The binder covers a patch of helices and loops on a Sel1 repeat-containing protein from Pseudomonadota. The helices present mostly aromatic and aliphatic side chains, while the loops carry charges of both signs.

Target sequence: MLRRLSFCMLLLAGAVNAAPIDDALRQYDGGQYEVAAKQLAPLAEGGNAVAQERLAVMYFYGRGVPEDEDKALQWARRSADQGNLDAMYFIGNMYVFGDRLPKSVQDPDQEAARWYFEAARKGHADAEYGLGLLFLAGKGVVQDQEEAMRWIRSAADHGHAGARSFLGGPKGAGH

Starting nanobody: DVQLVESGGGLVQPGGSLRLSCAASESLLSLGRMAWYRQGPGEQRELVAVIADELLSAYADSVKGRFTISRDNAKNMVYLLMSNLRPEDTAVYYCNRPRGEPWGQGTQVTVSS

Predicted structure:
Amino acid sequence: MLRRLSFCMLLLAGAVNAAPIDDALRQYDGGQYEVAAKQLAPLAEGGNAVAQERLAVMYFYGRGVPEDEDKALQWARRSADQGNLDAMYFIGNMYVFGDRLPKSVQDPDQEAARWYFEAARKGHADAEYGLGLLFLAGKGVVQDQEEAMRWIRSAADHGHAGARSFLGGPKGAGH
Amino acid sequence: DVQLVESGGGLVQPGGSLRLSCAASESLLSLGRMAWYRQGPGEQRELVAVIADELLSAYADSVKGRFTISRDNAKNMVYLLMSNLRPEDTAVYYCNRPRGEPWGQGTQVTVSS
């Protein structure tokens, strides 16, 4: 009899705490970036991998916070260490497109390829496309058109619109 | 000094399309990465899109799937094709190297509501 009452109270407590990340993402999607950043910060500090990834993106683009590539990479790494594929892909983007790089990195394009590969091998479509393009260009990897097309086709199969457009264009048609 | 001249802005209806152009005074191969930024009324300038070469690009979430950045290295031109425009896209658009200075005059895009 007493165990049933304890179970009911646990359910109520759990339901009350479910909203904070959804609220922050709703603010982000609604364009309320300063509010979203303030809501995401404590969630990211508490270990929420989605909040960490979103905050990293916000620091990279200067949305709701002043642009800071160092903070962007720090948050993205914490999220990726928890297995967040979007964060792995985003770290790859930071090595391709960012201006500030860790001093320990000798070849940023190679680091980008490694991070894209970690997400791509698990089916992350944006990372598959990014990795395919690195192989096509020979950036960070030895140039390989067959490897490039395998990744680009895989991205297209996973719904990547840019990969589908690439395959229908002049450069894709030559395979 | 590198000069980057933006053009192609204008007034468009929601759902419309517009193509922005950026003429560079130097070789794009020498400049490297190129980007489009925008600044709305009373807002901070934000990165919209970045391109590393003719193939590699990335976009802010708010424009992904609607905007396409491209470059023509032979013409020293960077482009931003904007489709399905929304009132929230109203801003002055600037072309530059990522986090580069100085900034040009920009080109005004106004999406009427």

Residues are numbered sequentially along each chain, not by an antibody scheme. All structures and effects on binding here are a model's predictions, presumably reasonable guesses but never measured.

At the start, the binder's CDR2 loop lies over target Val96, Phe97, Leu133, Leu134 and Leu136. Its framework meets target Tyr61 and Arg63, and CDR3 reaches target Glu67 and Glu69. Each candidate is made from the best design so far and compared with it.

## Isoleucine at 56

What happens if we change leucine 56 to isoleucine in CDR2? The candidate ranks far worse. Leu56 rests against target Val96, Phe97, Leu133, Leu134 and Lys139, whereas the isoleucine version cannot be placed reliably. The two side chains are isomers, so shape probably matters here as well as hydrophobicity.

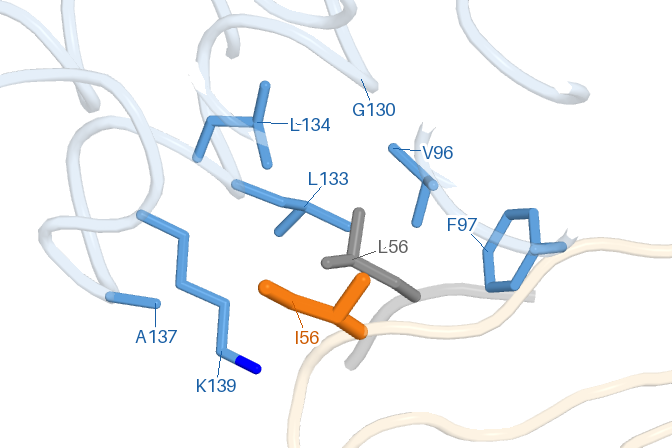
Leucine 56 to isoleucine, with the old side chain gray, the new one orange, and target residues including Phe97 and Leu133 blue. Only one of the repeated predictions is pictured each time, with dashes for its possible hydrogen bonds; the text goes by what most predictions agree on, which may be fewer bonds.

## Phenylalanine at 50

How does valine 50 to phenylalanine, also in CDR2, fare? It is computed to be strongly unfavorable. Val50 sits against target Phe97, and with the added ring no dependable arrangement emerges. Aromatic rings can stack, but there may be no room here.

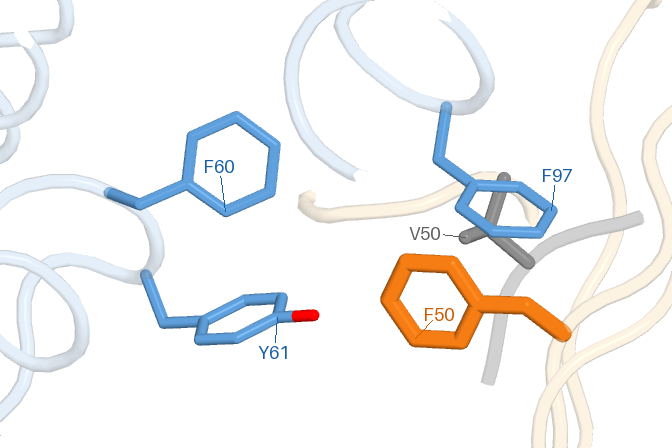
Valine 50 to phenylalanine, beside target Phe60, Tyr61 and Phe97.

## Valine at 57

What would you expect from serine 57 to valine? This candidate ranks worse. The binder's Ser57 only grazes target Phe97, and the edited complex is uncertain, so the contacts do not explain the loss.

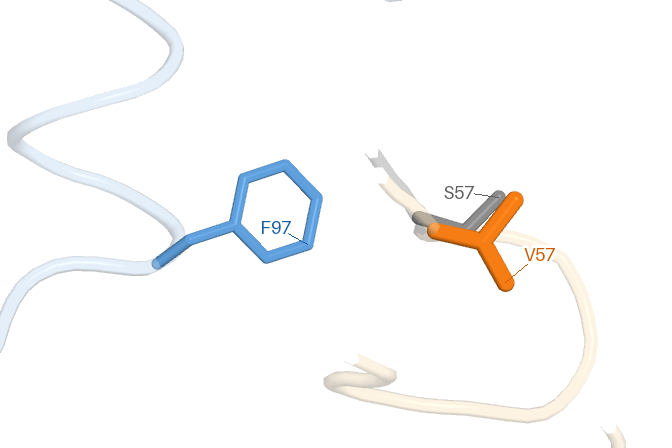
Serine 57 to valine, near target Phe97.

## Asparagine at 50

And valine 50 to asparagine? It ranks far worse. Valine's contact with target Phe97 gives way to a complex too uncertain to interpret. An amide needs hydrogen-bond partners, which this hydrophobic spot probably lacks.

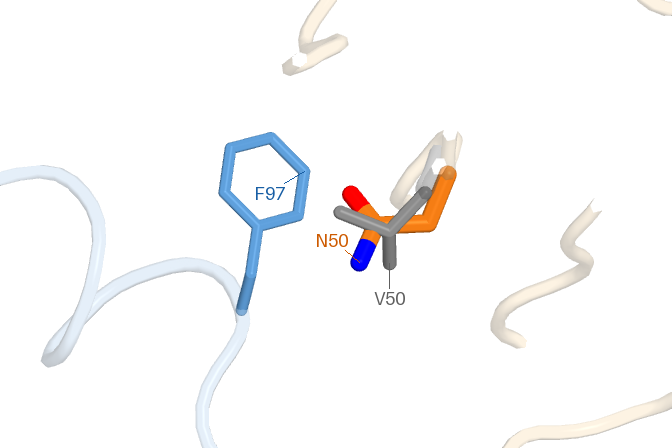
Valine 50 to asparagine, with target Phe97.

## Glycine at 56

What follows from leucine 56 to glycine? The edit is computed to be highly unfavorable, and the starting design stays in place. Glycine has no side chain to fill the space among target Phe97, Leu133 and Leu134, and the binder's placement becomes unreliable. Extra loop flexibility may add to the cost.

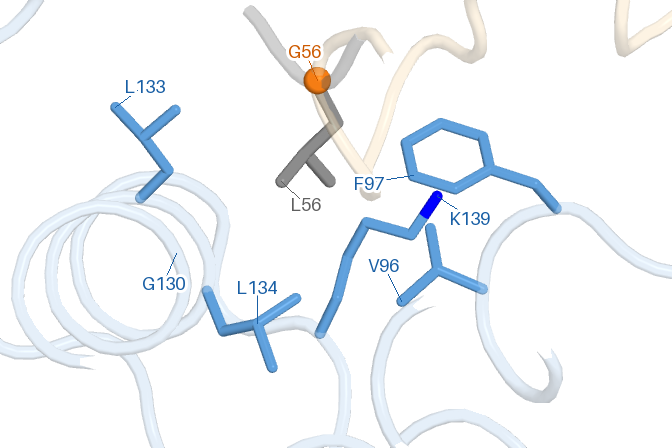
Leucine 56 to glycine, laid onto the earlier design's pose, with target Val96, Phe97, Leu133 and Leu134.

## Isoleucine at 58

Where does alanine 58 to isoleucine, in CDR2, land? It ranks far better and becomes the best design so far. Alanine touches only target Phe97, while isoleucine also reaches Phe60 and Asn93. Filling the space between the rings probably buries more hydrophobic surface, outweighing the lost contact between binder Leu55 and target Lys171.

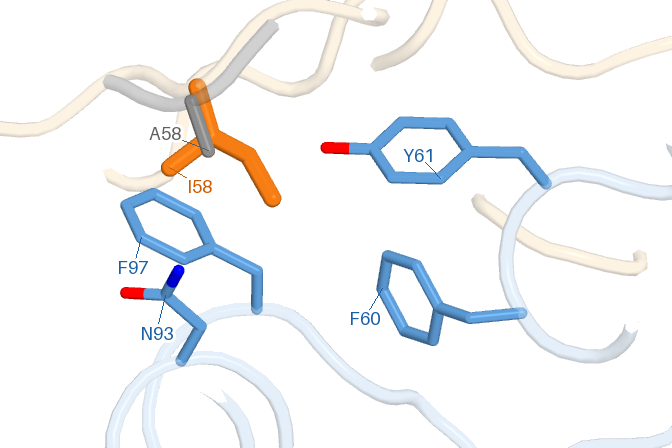
Alanine 58 to isoleucine, among target Phe60, Tyr61, Asn93 and Phe97.

## Alanine at 98

In CDR3, what does proline 98 to alanine do? It is computed to be favorable and is carried forward with Ile58. Proline merely brushes target Phe97 and Asp99; alanine settles against Asp99, and the backbone of binder Arg99 gains a hydrogen bond to that residue. Removing proline's ring may let the loop adjust. Meanwhile, binder Lys64 loses its salt bridge to target Asp126, and Arg99 its packing against target Glu69.

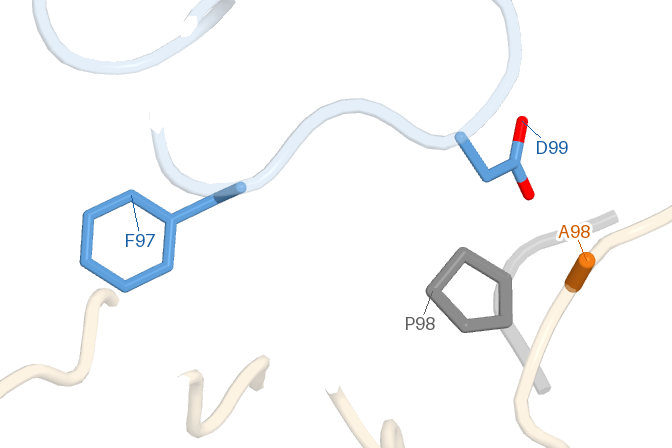
Proline 98 to alanine, beside target Phe97 and Asp99.

## Tryptophan at 99

Next door, how about arginine 99 to tryptophan? The candidate ranks far worse. Arginine contacts target Glu67 and Asp99, while tryptophan also spreads over Phe60, Glu69 and Gly98, hydrogen-bonding to Glu69. But binder Arg33 loses its bond to the target's Phe97 backbone, and binder Ala98 leaves Asp99. Broader contact apparently cannot repay those losses and the removal of a positive charge among acidic residues.

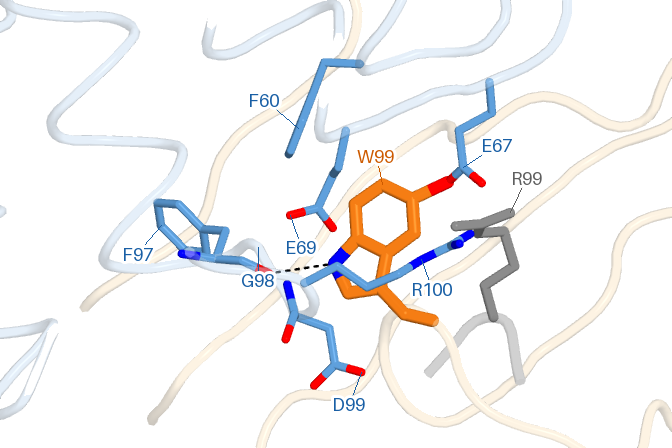
Arginine 99 to tryptophan, with target Phe60, Glu67, Glu69 and Asp99.

## Lysine at 33

What comes of arginine 33 to lysine in CDR1? It ranks worse. Arginine forms a salt bridge with target Asp99 and a hydrogen bond to the Phe97 backbone. Lysine leans on Phe97 and bonds to the Gly98 backbone instead, while binder Ala98 loses contact with Asp99. Charge alone seems insufficient without arginine's broad guanidinium group.

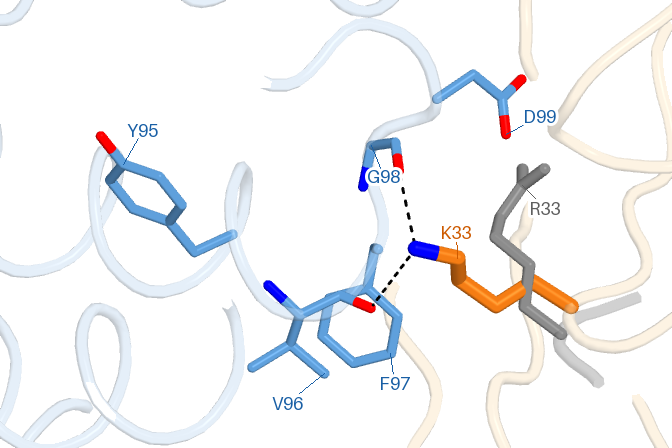
Arginine 33 to lysine, near target Phe97, Gly98 and Asp99.

## Methionine at 50

How would you rank valine 50 to methionine? It is computed to be strongly unfavorable. Both side chains touch target Phe97. Elsewhere, binder Asp53 gains a salt bridge with target Lys139, but binder Leu55 comes off target Leu136. The longer side chain may be displacing CDR2.

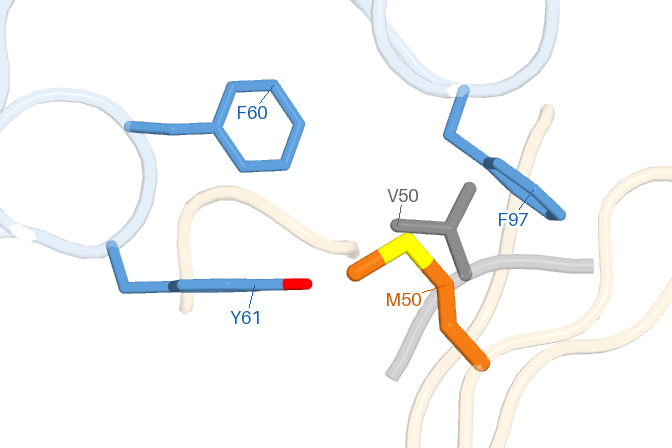
Valine 50 to methionine, beside target Phe60, Tyr61 and Phe97.

## Isoleucine at 52

What about alanine 52 to isoleucine in CDR2? This candidate ranks far worse. The residue's contact moves from target Phe97 to Val96, while binder Leu55 and Ile58 lose target Leu136 and Phe60, respectively. Alanine probably fills the available room already, so added bulk disturbs neighboring packing.

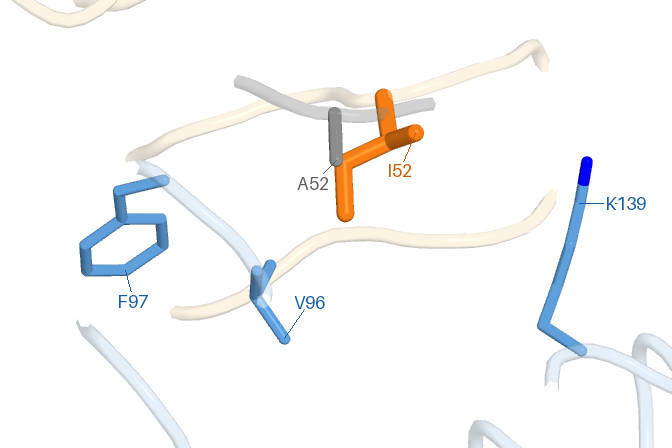
Alanine 52 to isoleucine, with target Val96, Phe97 and Lys139.

## Arginine at 59

Does tyrosine 59 to arginine, further along CDR2, make a difference? It ranks better, joining Ile58 and Ala98 in the best design so far. Either residue uses its backbone to hydrogen-bond to target Tyr61, so the local contacts offer no explanation. A salt bridge gained between binder Asp53 and target Lys139 may contribute, though it also appears with methionine at 50.

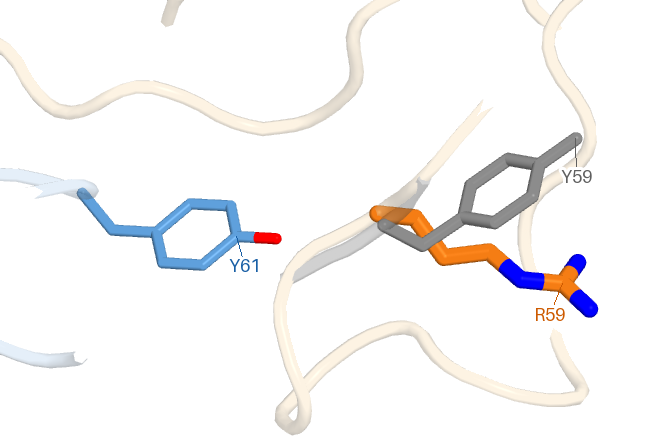
Tyrosine 59 to arginine, next to target Tyr61.

## Phenylalanine at 58

What happens with isoleucine 58 to phenylalanine? The edit is computed to be highly unfavorable. Isoleucine spans target Phe60 and Phe97, whereas phenylalanine yields no trustworthy complex. Taken with alanine, this suggests a space suited to a medium aliphatic side chain but not a rigid ring.

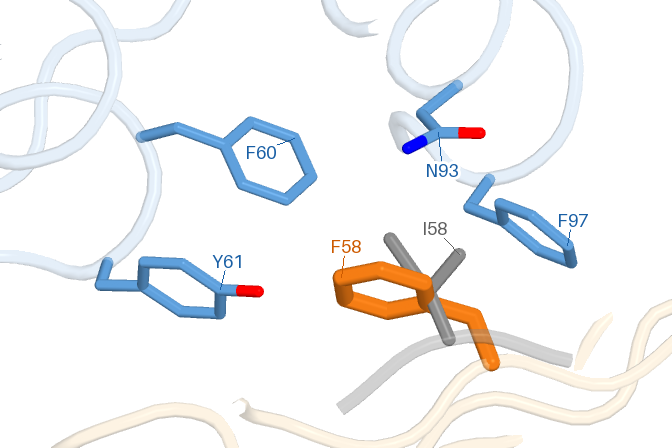
Isoleucine 58 to phenylalanine, among target Phe60, Tyr61, Asn93 and Phe97.

## Valine at 99

How does arginine 99 to valine compare? It ranks far worse. In the best design so far, arginine forms salt bridges with target Glu67, Glu69 and Asp99 and bonds to the Phe60 backbone, despite the target's nearby Arg100. Valine hardly reaches Glu67 and Asp99.

Elsewhere, binder Gln44 and Asp53 lose target Pro66 and Lys139, respectively, and binder Ile58 trades target Phe60 for Asn93. As with tryptophan, the missing charge is a likely cause.

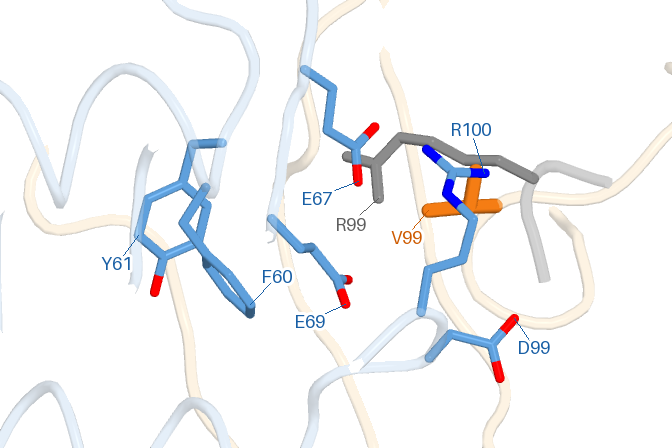
Arginine 99 to valine, with target Glu67, Glu69, Asp99 and Arg100.

## Lysine at 59

Where would you place arginine 59 to lysine? It ranks about the same, so arginine stays. The backbone bond to target Tyr61 persists, and binder Arg99 no longer sits close to target Arg100, without evident benefit. Either positive side chain seems acceptable at 59.

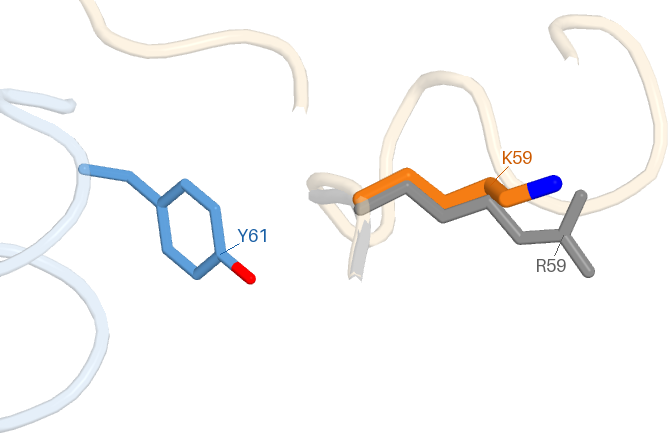
Arginine 59 to lysine, beside target Tyr61.

## Lysine at 33, with Arg59

With Arg59 now in the binder, how does arginine 33 to lysine fare? Again it is computed to be unfavorable. The hydrogen bond moves from the target's Phe97 backbone to that of Gly98, and binder positions 33 and 99 both lose their salt bridges to target Asp99. A regained bridge from binder Lys64 to target Asp126 apparently does not compensate.

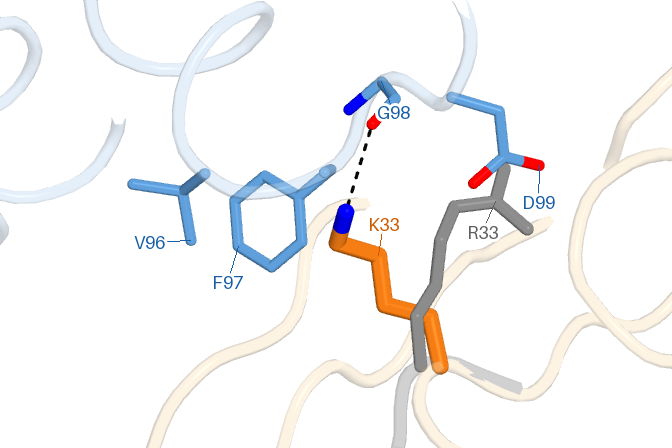
Arginine 33 to lysine, with target Val96, Phe97, Gly98 and Asp99.

## What the target asks of a binder

The overall best design combines alanine 58 to isoleucine, proline 98 to alanine and tyrosine 59 to arginine. It ranks far better than the start, and its interface is predicted with confidence.

Final sequence: DVQLVESGGGLVQPGGSLRLSCAASESLLSLGRMAWYRQGPGEQRELVAVIADELLSIRADSVKGRFTISRDNAKNMVYLLMSNLRPEDTAVYYCNRARGEPWGQGTQVTVSS

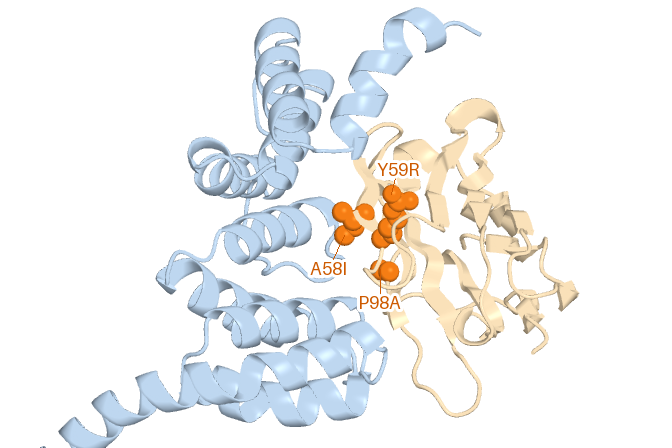
The whole final complex, with the target pale blue, the binder pale orange, and side chains that differ from the start as orange spheres.

The predictions favor closely fitted hydrophobic side chains around target Phe97: valine at binder position 50, alanine at 52, leucine at 56 extending to target Leu133 and Leu134, and isoleucine at 58 reaching target Phe60. Framework contacts with target Tyr61 and Arg63 flank this center, though no edit tests them.

Toward the target's acidic Glu67, Glu69 and Asp99, the predictions favor arginine at binder positions 33 and 99, with alanine over proline at 98. At 59, arginine and lysine serve about equally. They disfavor extra bulk at 50 or 52, asparagine at 50, isoleucine or glycine at 56, valine at 57, phenylalanine at 58, lysine at 33, and hydrophobic replacements at 99.